Interviewer: A lone phenylalanine stands out among the small, polar and aliphatic residues of one strand at this site. It belongs to our target, a bacterial cadherin domain-containing protein, or possibly one domain of it.

The target sequence is: MNVGEIDTYFENYQAYLNDGEDVSTFTIENDDGITILSSGLNTNGNILTYTVEAVGTGEELNPYIRVKITATTTDSRVDVRYADFQLRDESVGN

The starting minibinder, 87 residues long, is: SLTRRKKVSVEVNGTIITVEQVLIISPDQASIEQKIKNAPKGSKVITTGHVDKDGTFSATIIVKDKDGKELISVSTTKKPDEPSDDN

A model of the two together, with the target as the first chain:
């Protein structure tokens, strides 16, 4: 993800959820370097979207920014996922 | 609070899914946006979304420093559609 980009990502819970089960609560935890601008679940409660801006850390290195995504279902089950965002700052090292 | 809502579309397994998102950082909250982006190194941003049984969506951003001190807390709520149609 290039610094300055804004893009939308998703987590698909369709294979995880049982019939009649939906995601009711989600938590997105991220370190410095990105900002979560918006988020939401679809009407069926099985697709989580989140829109990310790549801000950068101010460092010349291209760090991986870890995002931890925790979903709690209507059956009180908990799913934890990690997404890694590699930042690229083309103003550095070109 | 002046919170914007927007719809996004993503392709999931060949199907276009439309999702209503709550803007966590709105244009009239730009100072909060800068504070979140300029949080001290080692800070964590925690974004929580919840859907109530009546369809009300709420979202919260909490920023904590490396010691767990809360630096920022912002909450938003999307209410169900208005019952405004006089049918």
């Amino acid at each position: 993800m290039n610094v300055g980009e804004i893009d939308t990502y998703f987590e698909n819970y369709q294979a995880y959820l049982n019939d009649g089960e939906d995601v009711s609560t989600f938590t997105i935890e991220n370190d410095d370097g990105i900002t979560i601008l918006s988020s939401g679940l679809n009407t069926n409660g099985n697709i989580l979207t989140y829109t990310v801006e790549a801000v950068g850390t101010g460092e010349e290195l291209n760090p991986y920014i870890r995002v931890k995504i925790t979903a709690t279902t209507t059956d009180s089950r908990v799913d934890v996922r990690y997404a890694d965002f590699q930042l690229r700052d083309e103003s550095v090292g070109n | 609070s002046l919170t914007r809502r927007k719809k996004v579309s993503v392709e999931v397994n060949g199907t276009i899914i439309t999702v209503e998102q709550v803007l966590i950082i709105s244009p009239d909250q730009a100072s909060i946006e800068q504070k979140i982006k300029n949080a001290p190194k080692g800070s964590k941003v925690i974004t929580t979304g919840h859907v109530d049984k009546d369809g009300t969506f709420s979202a919260t951003i909490i920023v904590k420093d490396k010691d767990g001190k809360e630096l920022i807390s912002v909450s938003t709520t999307k209410k169900p559609d208005e019952p405004s149609d006089d049918n």

How do they meet?

Designer: Every structure and outcome here is a computational prediction, with no experimental measurement behind it. The binder's fourth strand pairs with the target backbone from S24 to N30, including that phenylalanine, F26. Its second strand pairs with target L37 and S39, and its first rests against target T8, F10, I47 and T49.

Interviewer: Explain what the binder substitution V12A does to binding.

Designer: It impairs predicted binding. Binder V12, on the first strand, nestles against target F10, N12 and I47. With alanine, no reliable pose emerges, perhaps because a methyl group is too small to fill that largely hydrophobic patch.

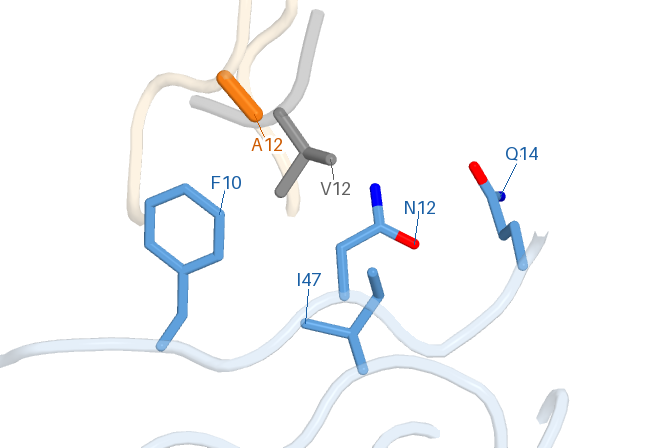
V12A near target F10, N12, Q14 and I47, with the old side chain gray, the new one orange and target residues blue. Dashes in these pictures mark polar contacts in a single prediction; some don't hold up in repeat predictions, and the text doesn't count them.

Interviewer: How should T18S rank against the running best?

Designer: Level with it, by prediction. On the binder's second strand, threonine and serine both just graze target N42, so the missing methyl probably contributes little. The starting design stays.

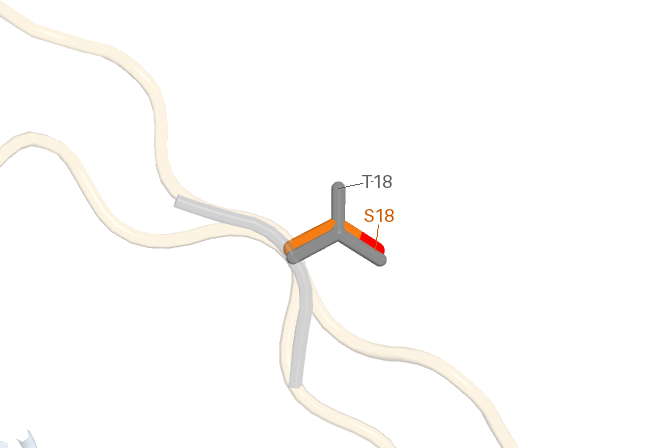
T18S, with no target residue close enough to draw.

Interviewer: What's the verdict on Q21G+V51I?

Designer: Very unfavorable, with much weaker predicted binding. Binder Q21, on the second strand, hydrogen-bonds to target S38, T49 and T51, while binder V51, on the fourth, pairs with the backbone of target S24. The candidate has no dependable pose. Glycine removes the bonding side chain and may loosen the strand, but neither substitution can be blamed separately.

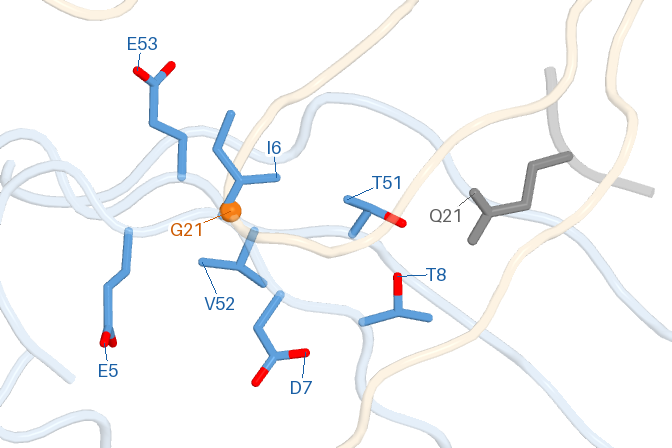
Q21G laid onto the earlier design's pose, with target E5, I6, D7, T8, T51, V52 and E53.

Interviewer: Hypothetically, would K41V make the binder worse or better?

Designer: Worse, the predictions say. K41 sits in a binder loop and forms a salt bridge with target E59. Valine is short and uncharged, and losing that attraction may be why its placement becomes uncertain.

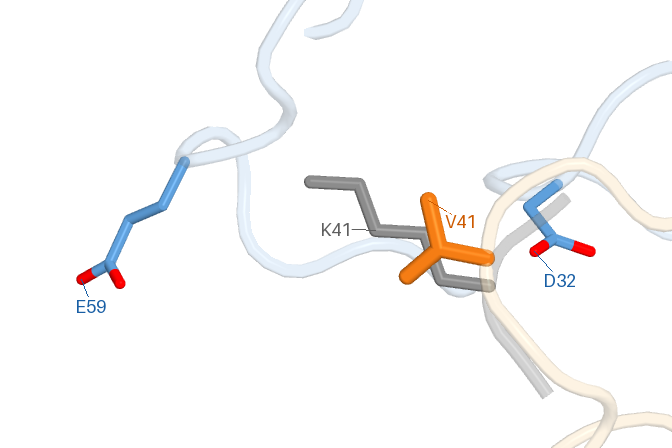
K41V with target D32 and E59.

Interviewer: Would E20D+Q29E disrupt binding?

Designer: No, the pair enhances predicted binding. On the binder's second strand, E20 brushes target G40 and L41, and aspartate adds only a glancing touch on S39. Position 29, on the third strand, has no lasting contact either way. The contacts don't explain the gain or apportion it. Both substitutions enter the running best.

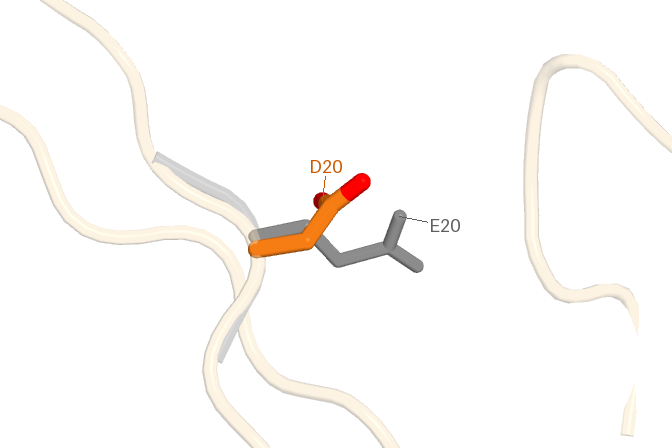
E20D, with no target residue near enough to appear.

Interviewer: What does K78L do to binding?

Designer: It strengthens it in the model, and is carried forward too. Neither lysine nor leucine holds a contact with the target from this spot on the binder's sixth strand. An effect on the binder's own fold is possible, but that is conjecture.

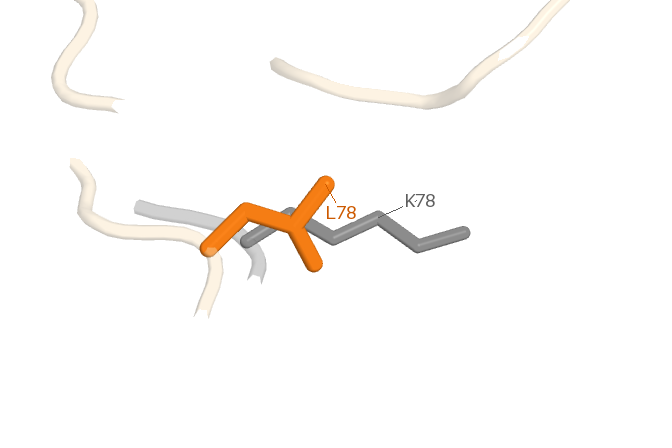
K78L, with no target residue within drawing range.

Interviewer: Where should E33K rank against the running best?

Designer: About level in predicted binding, so it isn't kept. Binder E33, on the third strand, skims target L37. Lysine forms a salt bridge with target E53, but binder K37 loses its own bridge to that residue. Binder I24 and I25 gain backbone bonds to target L37, while hydrogen bonds to target D32 and T27 disappear. It looks like an even trade.

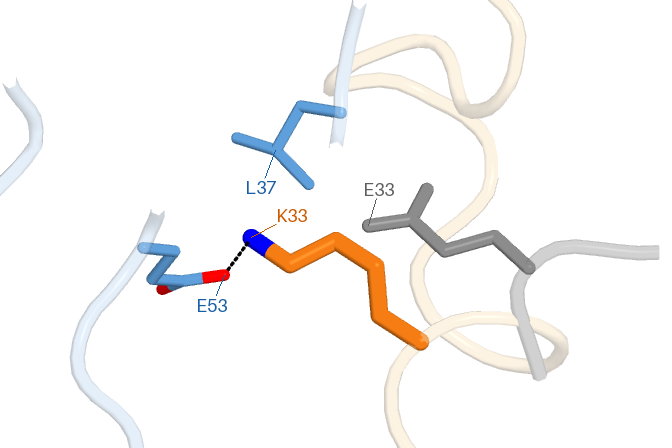
E33K with target L37 and E53.

Interviewer: And the verdict on V22I+H50Y?

Designer: Unfavorable, with weaker binding expected. In the running best, binder V22 has no persistent contact, and isoleucine there gains a backbone bond to target S39. On the fourth strand, however, binder H50 hydrogen-bonds to target T25 and the backbone of S24, which tyrosine hardly reaches. Histidine may suit that polar spot better, though the pair leaves its role unproven.

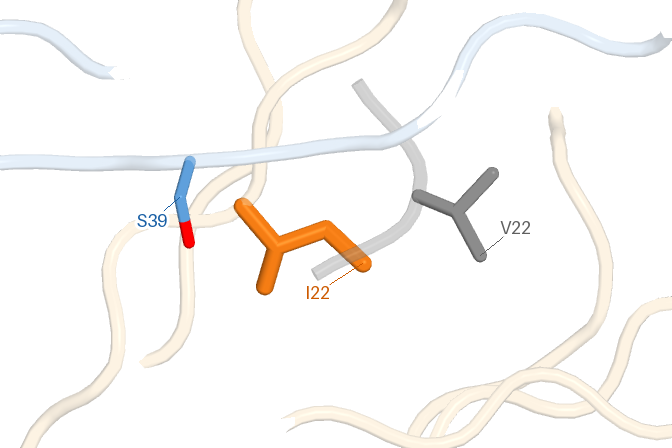
V22I with target S39, the old binder laid onto the new pose.

Interviewer: Would V19E make things worse or better?

Designer: Neither, by prediction. Binder V19, on the second strand, lies against target N42 and T49. Glutamate hydrogen-bonds to N42 and leans on it and I47, while binder K44 stops pressing against target E29. The new bond brings no evident net benefit, and valine stays.

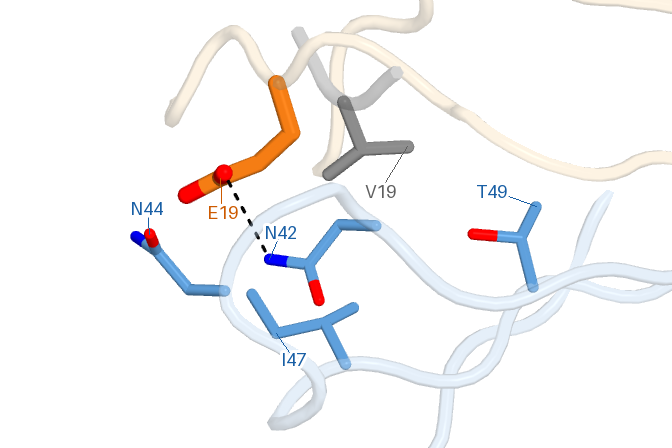
V19E with target N42, N44, I47 and T49.

Interviewer: Would V19S disrupt binding?

Designer: No, modelled binding looks undisturbed. Serine gives up valine's packing and merely brushes target T43, and binder Q21 loses its hydrogen bond to target T49. Those contacts seem dispensable here. The running best is unchanged.

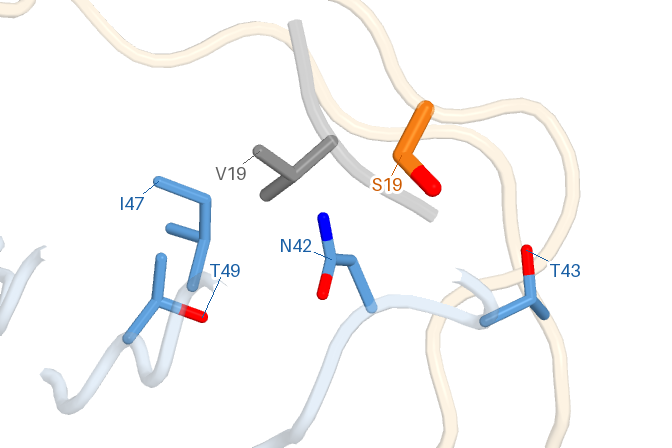
V19S with target N42, T43, I47 and T49.

Interviewer: Explain the effect of E33L.

Designer: It leaves predicted binding essentially unchanged. Leucine settles against target L37, which glutamate only skims. The two hydrophobic side chains are a reasonable match, but as with lysine here, a new contact yields no advantage, so it isn't adopted.

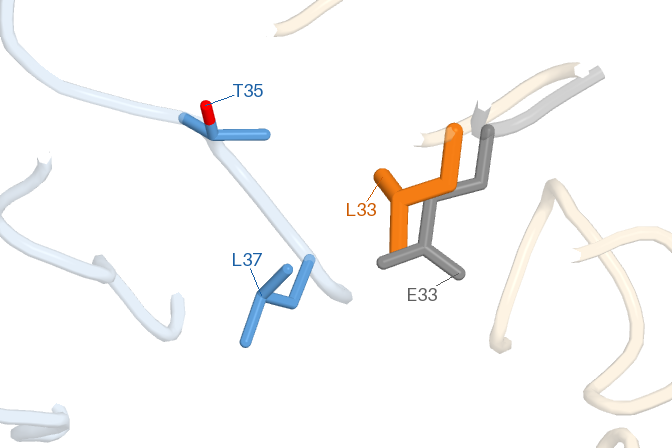
E33L with target T35 and L37.

Interviewer: How should Q21E rank?

Designer: Level with the running best in the predictions, and it isn't kept. Binder Q21 rests on target S39 and hydrogen-bonds to T49. Glutamate instead pairs through its backbone with target T43, while binder V22 meets target G40, L23 bonds to target L41, and I25 reaches target F26. The second strand appears to slide into another, comparably good register.

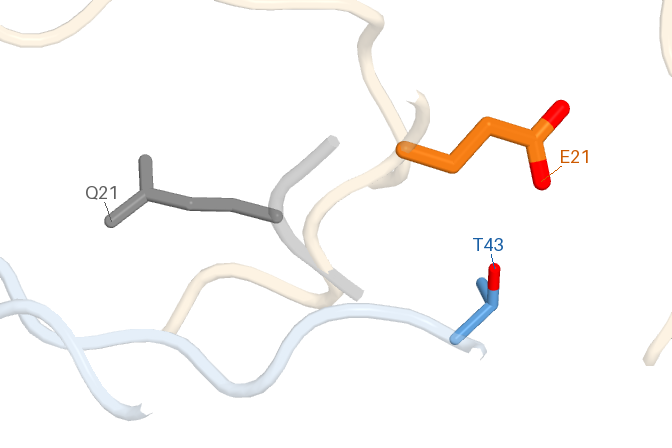
Q21E with target T43, the old binder laid onto the new pose.

Interviewer: What's the verdict on V19F?

Designer: Indifferent, with no real change predicted. The ring lies against target I47 and T49, whereas valine touches N42 and T49. Binder I25 gains contacts with target F26 and S39, and binder S26 with target S38. Acidic, small and aromatic replacements all fare alike, suggesting a permissive position. Valine remains.

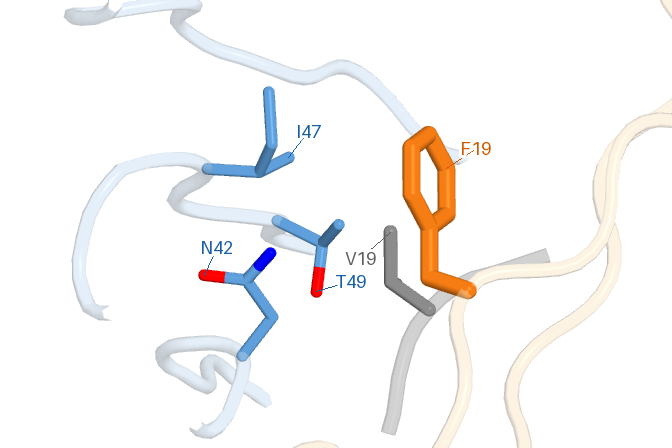
V19F with target N42, I47 and T49.

Interviewer: Hypothetically, is V10K worse or better?

Designer: Neither, as modelled, so it isn't carried forward. Binder V10, on the first strand, sits against target T8, F10 and T49. Lysine still touches T8 and F10, and adds a salt bridge to D7 and a bond to the T8 backbone. These may offset its lost T49 contact and the lost bond between binder Q21 and target T49.

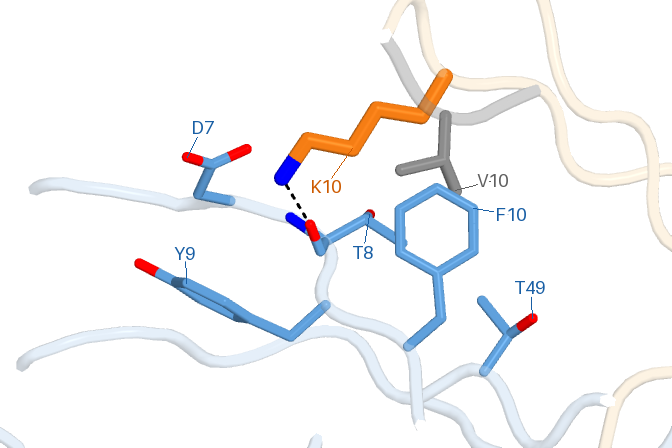
V10K with target D7, T8, Y9, F10 and T49.

Interviewer: Would I25K disrupt binding?

Designer: Yes, predicted binding suffers badly. Binder I25, on the second strand, has no stable target contact in the running best. Lysine touches target T35, but binder K37 loses its salt bridge to target E53, and binder K41 stops packing against target E59. Putting a charge in place of a strand-favoring hydrophobic residue may unsettle this region.

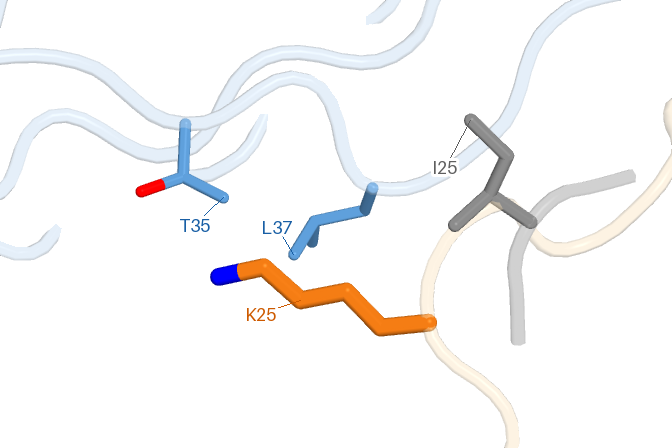
I25K with target T35 and L37, the old binder laid onto the new pose.

Interviewer: What does V12W do to binding?

Designer: It sharply impairs it in the predictions. Binder V12 rests on target F10, and tryptophan leaves no trustworthy pose. Since alanine also does worse, the position seems to prefer a medium-sized side chain, whether for the interface or for the binder's own packing.

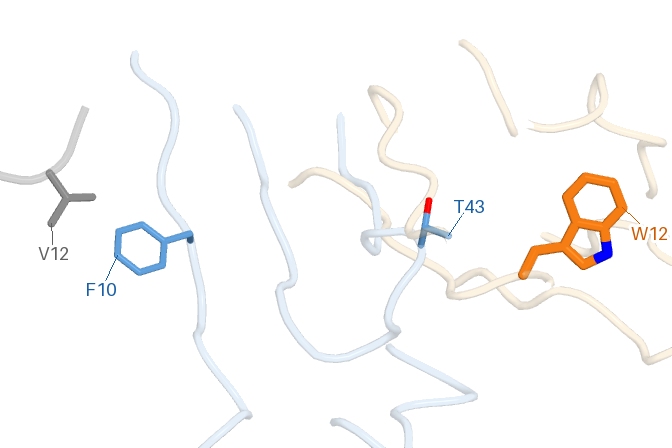
V12W laid onto the earlier design's pose, with target F10 and T43.

Interviewer: How should K37R+K44H rank against the running best?

Designer: Level, by prediction, so neither is kept. On the binder's third strand, arginine preserves the salt bridge to target E53, though not lysine's contact with T35. On the fourth, histidine still lies against target E29 and replaces the salt bridge to D31 with hydrogen bonds to both. Each plausibly remains a suitable partner for these acids.

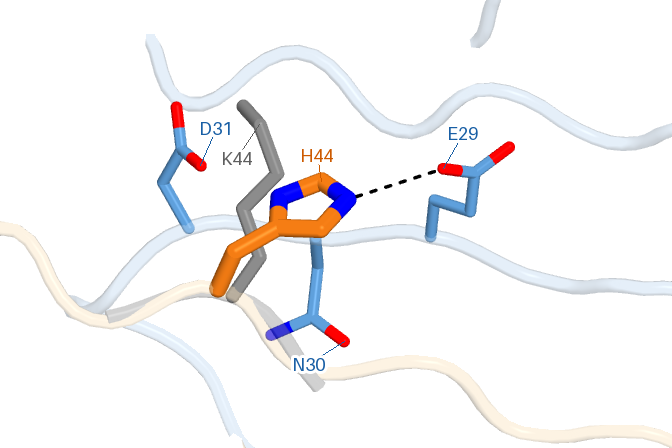
K44H with target E29, N30 and D31.

Interviewer: What's the verdict on I72V?

Designer: Highly favorable, with much stronger predicted binding, and it becomes the running best. Neither residue at this position on the binder's sixth strand keeps contact with the target, yet the pose shifts. Binder P27 and D28 gain backbone hydrogen bonds to target T43, while binder V10 and V12 leave target F10, and binder V19 leaves target N42. Removing a methyl may alter the binder's internal packing, but the contacts don't reveal how.

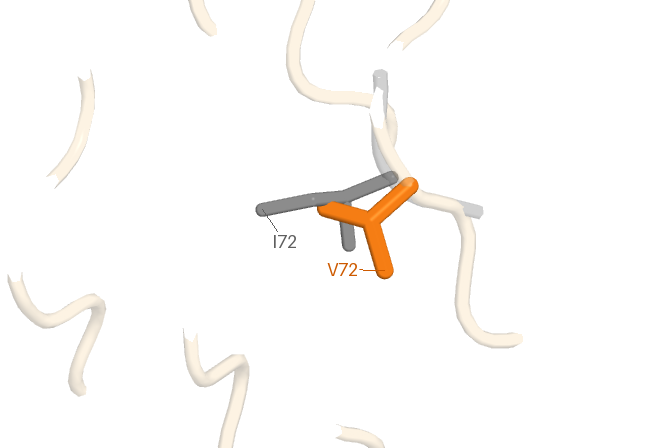
I72V, with no target residue close enough to show.

Interviewer: Which design comes out best overall?

Designer: That one, carrying E20D+Q29E+I72V+K78L. It has a confidently modelled interface and is predicted to bind far better than the start.

Its sequence is: SLTRRKKVSVEVNGTIITVDQVLIISPDEASIEQKIKNAPKGSKVITTGHVDKDGTFSATIIVKDKDGKELVSVSTTLKPDEPSDDN

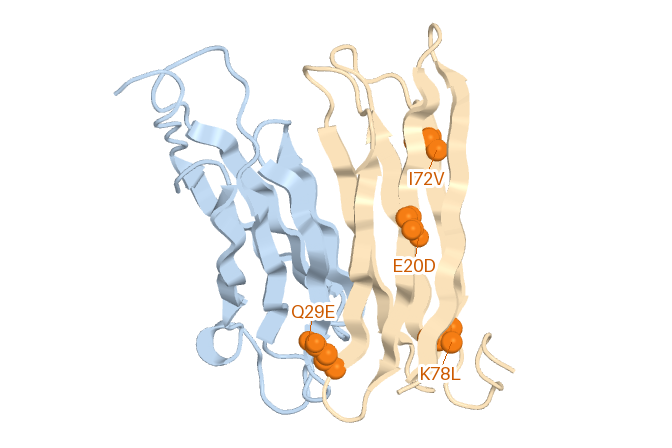
The whole final complex, with the target pale blue, the binder pale orange and side chains that differ from the start as orange spheres.

Interviewer: So what does this target want from a binder?

Designer: The predictions favor backbone pairing along two target strands. Binder V45, T47, G49 and V51 pair with target N30, I28, F26 and S24, as they do at the start. In the final pose, binder D28, A30, I32 and Q34 pair with target T43, L41, S39 and L37, the third strand taking over the edge first held by the second. These bonds need a well-placed backbone more than any particular side chain.

Around them, the model favors hydrophobic binder I32 against target F26, and polar binder T48 and H50 beside target T27 and T25, though none is varied alone. The target's acids suit positive or hydrogen-bonding partners: binder K41 for E59, and lysine or apparently histidine at binder position 44 for D31.

The predictions argue against valine at binder position 41, lysine at 25, and a very small or very bulky residue at 12, as well as Q21G+V51I and V22I+H50Y, although all those results precede the pose shift. New side-chain contacts at binder positions 10, 19 and 33 bring no predicted gain. The substitutions that are kept barely reach the target, if at all, which suggests that how the binder presents its strands deserves as much attention as the side chains facing the target.